# Designing a minibinder for the N-terminal helix of a 3'-5' exonuclease

The surface this binder covers is a short, mostly helical stretch at the N-terminus of a 3'-5' exonuclease from Xanthomonadales. It offers a strip of hydrophobic side chains bordered by arginines. All structures and binding effects described here come from computation, and none has been measured.

Target sequence: MNVPGFARRWLERRAARHGPHAALFAPSSGEEWVSLDLETTGLDPARDEILSIGAVRGCGRRVRLRDRFELMVRSDSARIGEAVRHHRIRPVDVAAGVAIDEALEQLLDFLGNRPLVGYCIAFDRAMLDRALRPHYGFGLPNRLIELRERYRRHVQRIRPEHAAEANLDVMASELGLPLFERHTALGDAITAALVHIRLQH

Starting binder, 83 residues: SKMSEAEANEIADEIDDFLEKFKKIDPSSPESAEVRKLIKRMIKLLKKSLKSLESSSSSSAKKLKKRLKSLIKKAKKLLKKFQ

In silico complex, binder last:
């Protein structure tokens, strides 16, 4: 996080410290974490919308599969057609989703102050921050654990000049891990959780 | 609620530190728009701190008010660099 990012977080913490969400800004304790993944209409936080949210809690080197979060978010975006091709999310599923403000409240309760694990997790935080700030006045204060960087370091000893792009499927395959329901937010969050645990060695 | 002198001093320390770090950022960089927004928010917080001390007449409060006014001027000057 750069200097402007630190300053923004400091200001947000101060604004939130006397409000109902102050606990989100407390230092995390113990070994708990959350693997988080989003399905979106596209890759631009300024234009695109969240379509579904998947998350699973973990502790140390264990995934707690019973501690899961999965939610469809209601959207009337014109870009849903492209999302259908990439995510197999049907328009009826999006129409029946939960309003974004309700989805965010439930998500904040699920995340707490736990570190967030994911593939390109900074994108997911940027999407969530864009949705949170107009209503809550803060972005997610959670520490981020970026699997892309950790995996890159893992393989760099073998092939230092081959910073080959490794998506989550490639990471799971190279680490000998099962793939869960692919292209769903929850399935990808579980896969990312397993990658996280394998890379902790 | 009203801000304590200790809290206002903490705000002054942190904002002063951030303003010094912002001076090192290239005004033409992509970060400039965000820095502008942050400096504006810091000015608001400094003014709130100053207002919370208006009824205080102790020697320490007078020093702190001068410091807050100086920081507001520093922040406004720096803000012009990012426009």

Binder helix 1 lies against target V3, F6, A7, W10 and R14, while helix 2 mainly covers target P4, R8 and L11. Substitutions are always in the binder. Each mutant is compared with the parent sequence, the best design so far, and replaces it only if predicted binding improves.

## Around the target's W10 and L11

What follows from E to I at position 14, E to V at position 34 and L to K at position 45? Binder E14 and L45 rest on target W10, and E34 forms a salt bridge with target R8.

Result: The modelled interface deteriorates sharply, leaving no reliable pose. Losing a salt bridge while putting a charge beside the tryptophan ring could explain this, though the effects cannot be separated.

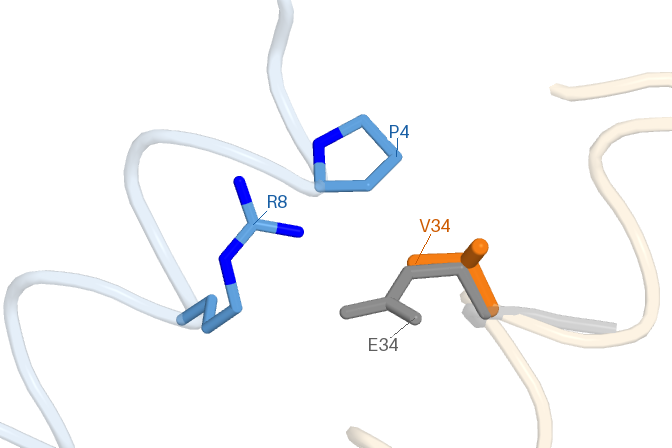
E to V at position 34, overlaid on the parent pose near target P4 and R8, with the old side chain gray, the new one orange and target residues blue. Throughout, dashed lines are the polar contacts of just the one model drawn; a bond that most other predictions lack is treated as absent in the text.

How does the binder respond to E to W at position 14, I to S at position 15 and R to K at position 41? Binder E14 and I15 contact target W10, and R41 lies against target L11.

Result: Predicted affinity is lower. The binder sits differently, with W14 on target M1, V3, P4 and F6, K41 on target F6, and S15 making no lasting contact. A bulky ring and the loss of a hydrophobic neighbor may together disfavor the original arrangement.

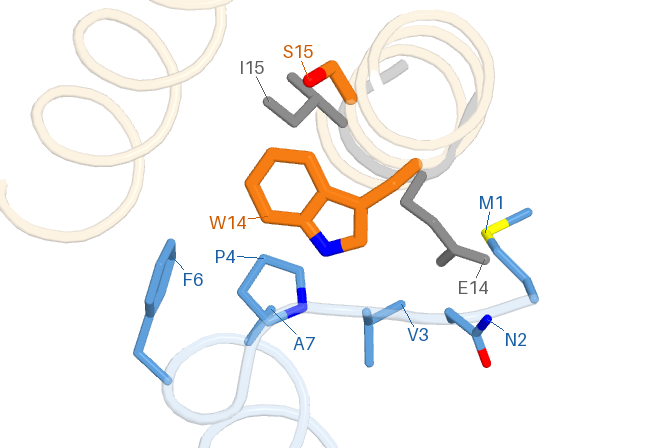
E to W at position 14 and I to S at position 15, with the old binder overlaid on the new pose near target M1, V3, P4 and F6.

What about L to A at position 38, R to K at position 41 and M to I at position 42? Binder L38 spans target P4, A7 and R8, while R41 and M42 touch target L11.

Result: This mutant is predicted to destabilize the complex severely, and no convincing pose emerges. Alanine may be too small to fill the central space at position 38.

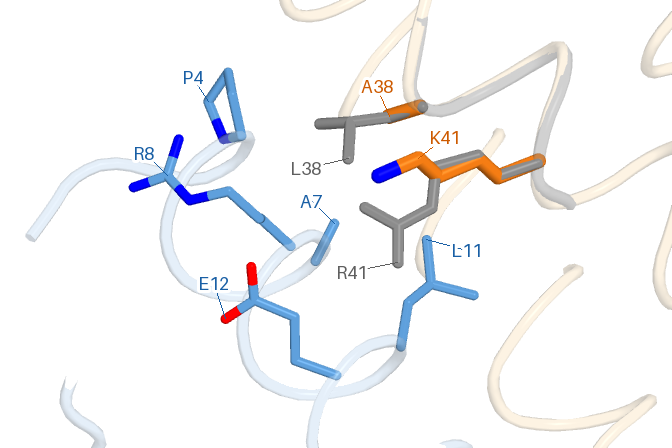
L to A at position 38 and R to K at position 41, overlaid on the parent pose near target P4, A7, R8 and L11.

Consider E to R at position 34, L to Y at position 38 and M to E at position 42: what happens? These replace the salt bridge to target R8, the leucine over target P4, A7 and R8, and a contact with target L11.

Result: Predicted binding is greatly reduced, with no dependable placement of the binder. Arginine could repel target R8, tyrosine could crowd the helix, and glutamate is a poor partner for leucine.

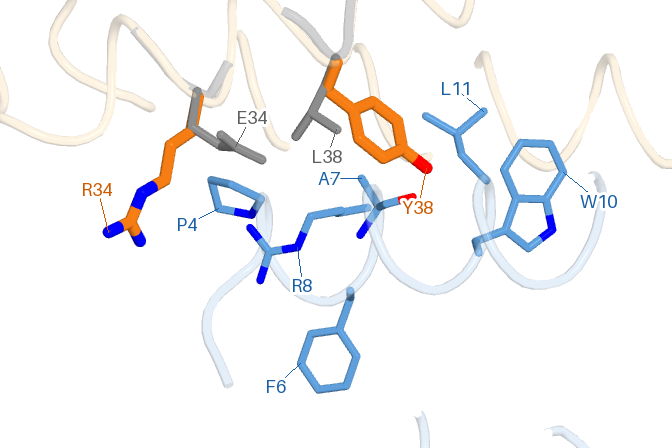
L to Y at position 38 and E to R at position 34, overlaid on the parent pose near target P4, A7, R8 and L11.

What is the effect of K to D at position 37, L to V at position 38 and R to K at position 41? Binder K37 has no persistent target contact, L38 covers target P4, A7 and R8, and R41 touches target L11.

Result: The modelled interface improves, and this mutant becomes the parent sequence. D37 forms a salt bridge with target R8, V38 fits against target A7 and R8, and binder E34 gains contact with target P4. A second acid and a more compact hydrophobic residue plausibly outweigh the positive charge of K41 near target R8.

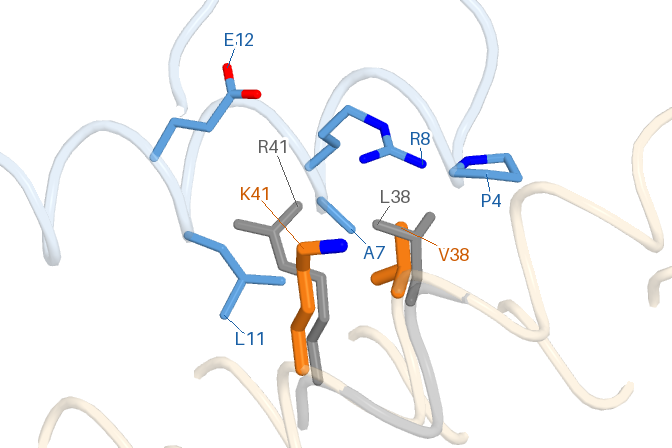
L to V at position 38 and R to K at position 41, with target P4, A7, R8, L11 and E12.

## The patch from V3 to R8

What comes of I to V at position 15, F to A at position 18 and E to R at position 34? Binder I15 touches target W10, F18 nestles among target F6, A7 and W10, and E34 meets target P4 and R8.

Result: Predicted affinity is far lower, and the pose is uncertain. Stripping out the phenyl ring probably leaves a gap, while the charge reversal again faces target R8.

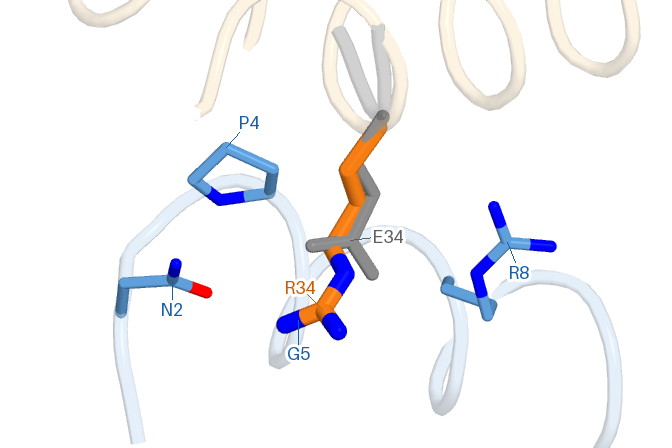
E to R at position 34, overlaid on the parent pose near target N2, P4, G5 and R8.

How do E to Q at position 34, V to D at position 38 and M to Y at position 42 fare? Binder E34 contacts target P4 and R8, V38 contacts target A7 and R8, and M42 contacts target L11.

Result: The combination is expected to reduce affinity drastically, with no trustworthy pose. Glutamine cannot form a salt bridge. Although target R8 is nearby, aspartate at position 38 probably buries a charge against target A7.

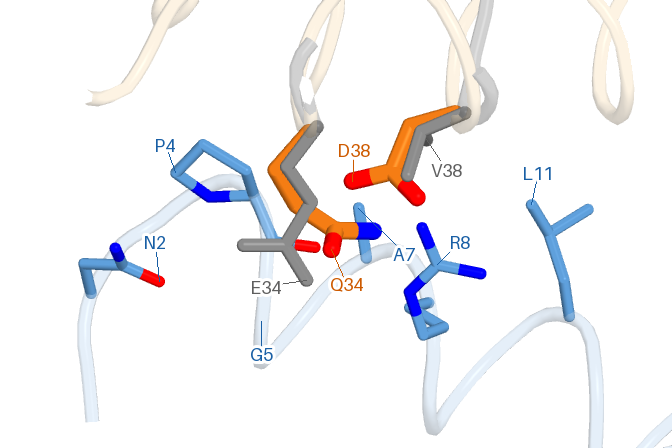
E to Q at position 34 and V to D at position 38, overlaid on the parent pose near target P4, A7 and R8.

And I to R at position 11, F to V at position 18 and F to Y at position 22? Binder I11 leans on target R14, F18 on target F6, A7 and W10, and F22 on target V3, P4 and A7.

Result: Predicted binding is heavily reduced, and the binder finds no well-defined position. Possible causes are repulsion from target R14, lost aromatic packing and a hydroxyl pushed into a nonpolar patch.

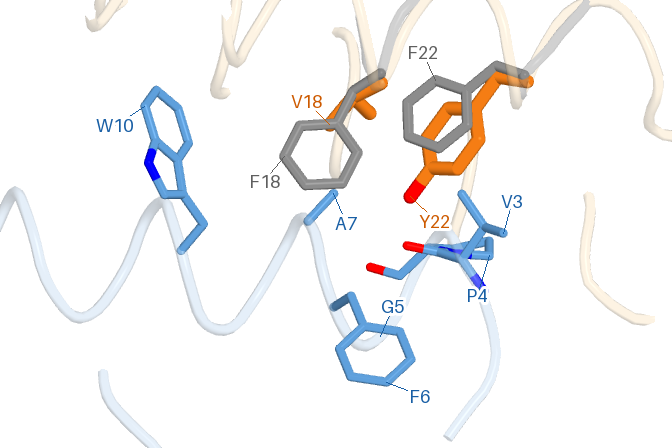
F to V at position 18 and F to Y at position 22, overlaid on the parent pose near target V3, P4, F6, A7 and W10.

## The edges of the interface

What happens with M to I at position 3, K to L at position 41 and K to R at position 48? Binder M3 and K48 have no regular target partners, and K41 sits near target R8.

Result: Predicted affinity is higher, so all three substitutions enter the parent sequence. L41 packs against target L11 and E12, R48 hydrogen-bonds to the backbone of target A15, and I3 grazes target H18. Replacing a repulsive charge with hydrophobic contact probably helps, though it is not tested alone.

Helix 1 contacts rearrange too. Binder E7 trades its salt bridge with target R14 for a hydrogen bond to target H18, E10 and I11 gain contact with target W10, and I15 loses it.

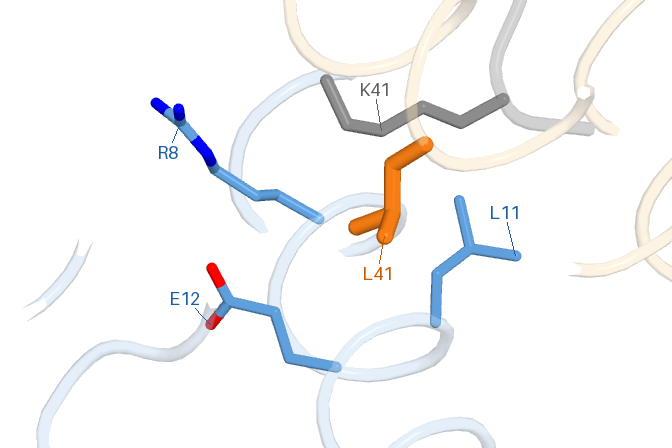
K to L at position 41, with target R8, L11 and E12.

Where do N to K at position 9, E to V at position 14 and K to L at position 21 lead? Binder N9 has no stable target contact, E14 touches target W10, and K21 touches target V3.

Result: Predicted binding is essentially unchanged, and the parent stays. V14 and L21 keep the same partners, and K9 finds none. These contacts seem to need only some nonpolar surface, which glutamate and lysine already supply through their carbon chains.

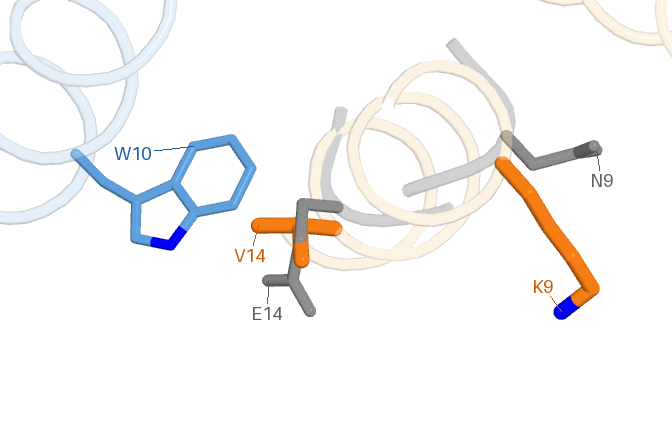
E to V at position 14 and N to K at position 9, with target W10.

What if E to V at position 14 comes with D to M at position 17 and E to Q at position 31? Binder E14 rests on target W10, D17 makes no consistent contact, and E31 hydrogen-bonds to target N2.

Result: Predicted affinity stays about level, so nothing is carried forward. V14 still meets target W10, M17 gains no partner, and Q31 only brushes target N2 and P4. That peripheral hydrogen bond appears dispensable.

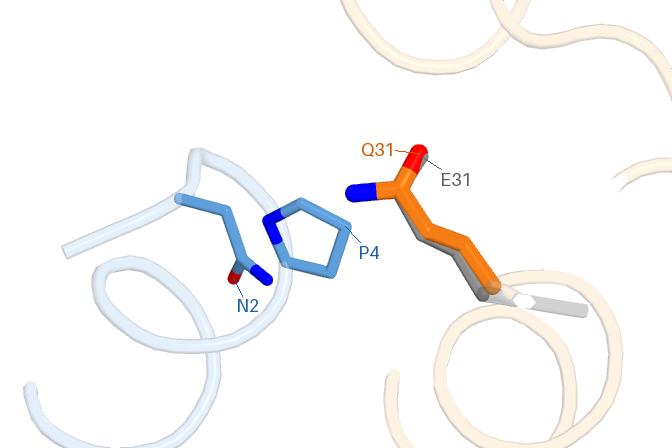
E to Q at position 31, with target N2 and P4.

What do S to H at position 1, E to W at position 10 and I to L at position 15 do? Binder S1 skims target H18, E10 touches target W10 and pairs with target R14, and I15 now lies on target L11.

Result: The modelled interface deteriorates. The new tryptophan and L15 both contact target W10, while H1 has no steady partner. Binder E7 regains target R14 but loses its bond to target H18, I11 leaves target W10, and L41 leaves target L11. The new side chains may displace more useful packing than they add.

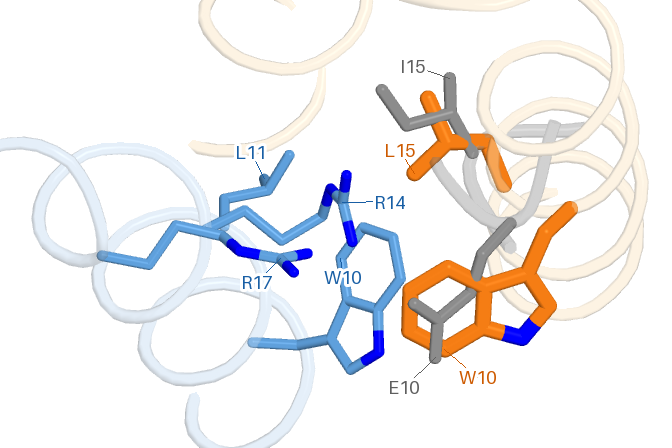
E to W at position 10 and I to L at position 15, with target W10, L11, R14 and R17.

## Along the length of the target helix

How does the complex take I to S at position 3, I to D at position 11 and L to D at position 45? Binder I3 lightly touches target H18, I11 contacts target W10, and L45 now contacts target A15.

Result: These substitutions are predicted to destabilize the complex strongly. The pose shifts, with D11 pairing with target R13, D45 with target R14 and R17, and S3 left without a partner. Binder E7 loses its links to target R17 and H18. The new salt bridges apparently cannot make up for the hydrophobic packing and original alignment.

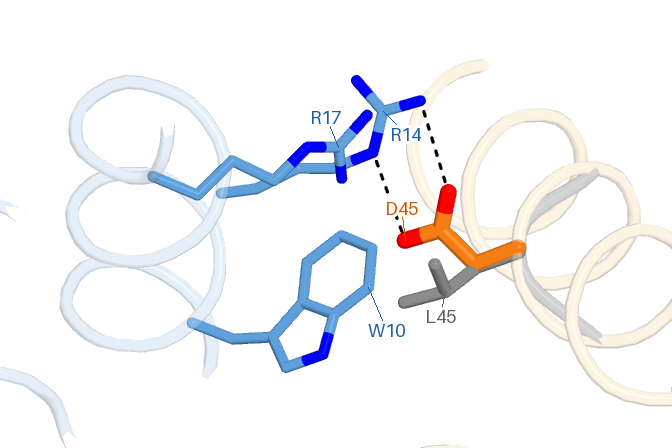
L to D at position 45, with the old binder overlaid on the new pose near target W10, R14 and R17.

What results from V to T at position 35, M to A at position 42 and K to R at position 69? Binder V35 sits on target P4, M42 on target L11, and K69, in helix 3, has no sustained target contact.

Result: Predicted binding is much the same, and the parent is kept. T35 and A42 retain only faint contact with their partners, and R69 has none. With binder I15 and L41 covering target L11 in the parent, methionine may be redundant.

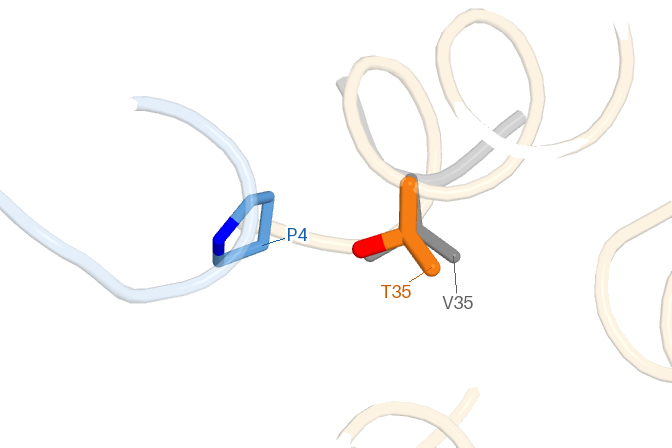
V to T at position 35, with target P4.

What about S to E at position 1, D to E at position 37 and V to L at position 38? Binder S1 grazes target H18, D37 pairs with target R8, and V38 fits against target A7 and R8.

Result: Predicted affinity is much lower. E1 still grazes target H18 and E37 keeps the salt bridge, but L38 contacts target P4 and R8 and misses A7. Binder I15 moves from target L11 to W10, and V35 loses target P4. Longer side chains may disturb the fit, although the starting design accommodates leucine here, and the contacts do not fully explain so large a drop.

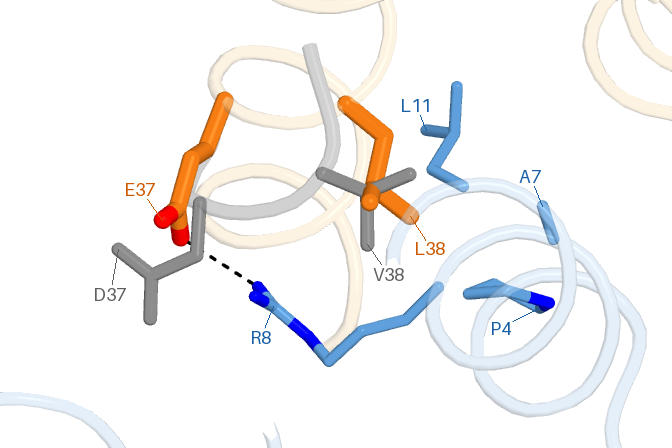
V to L at position 38 and D to E at position 37, with target P4, A7, R8 and L11.

## The whole interface

The best design has I3, D37, V38, L41 and R48 in place of the starting residues. Its predicted binding is greatly improved over the start, and its interface is modelled with confidence.

Final sequence: SKISEAEANEIADEIDDFLEKFKKIDPSSPESAEVRDVIKLMIKLLKRSLKSLESSSSSSAKKLKKRLKSLIKKAKKLLKKFQ

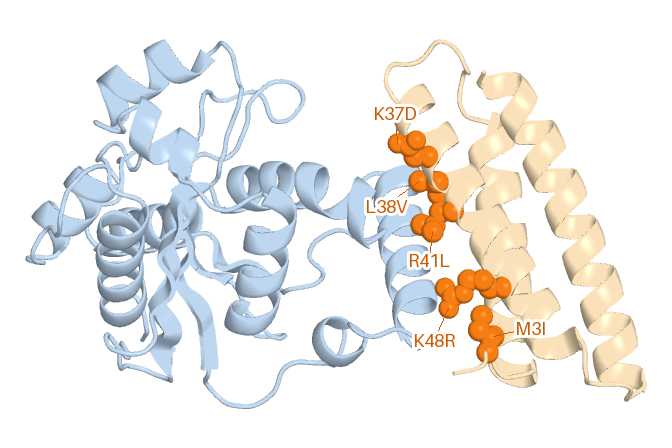
The final complex, with the target pale blue, the binder pale orange and side chains that differ from the start as orange spheres.

Because substitutions come in groups, preferences at single positions remain inferences. The predictions favor a hydrophobic center: binder F18 and F22 over target V3, P4, F6, A7 and W10, compact V38 against target A7 and R8, and aliphatic residues at binder positions 11, 15, 41 and 45 along target W10, L11 and A15.

Around that center, they favor acids at binder positions 34 and 37 near target R8, and at 7 and 10 near target R17 and R14, with binder R48 reaching the backbone of target A15. Binder positions 14, 21, 31, 35 and 42 tolerate the modest or smaller replacements seen in the neutral mutants.

The predictions argue against shrinking binder F18, putting a very small, bulky or charged residue at position 38, placing positive charge near target R8, or trading hydrophobic contacts at positions 11 and 45 for charges, even when those charges find salt bridges.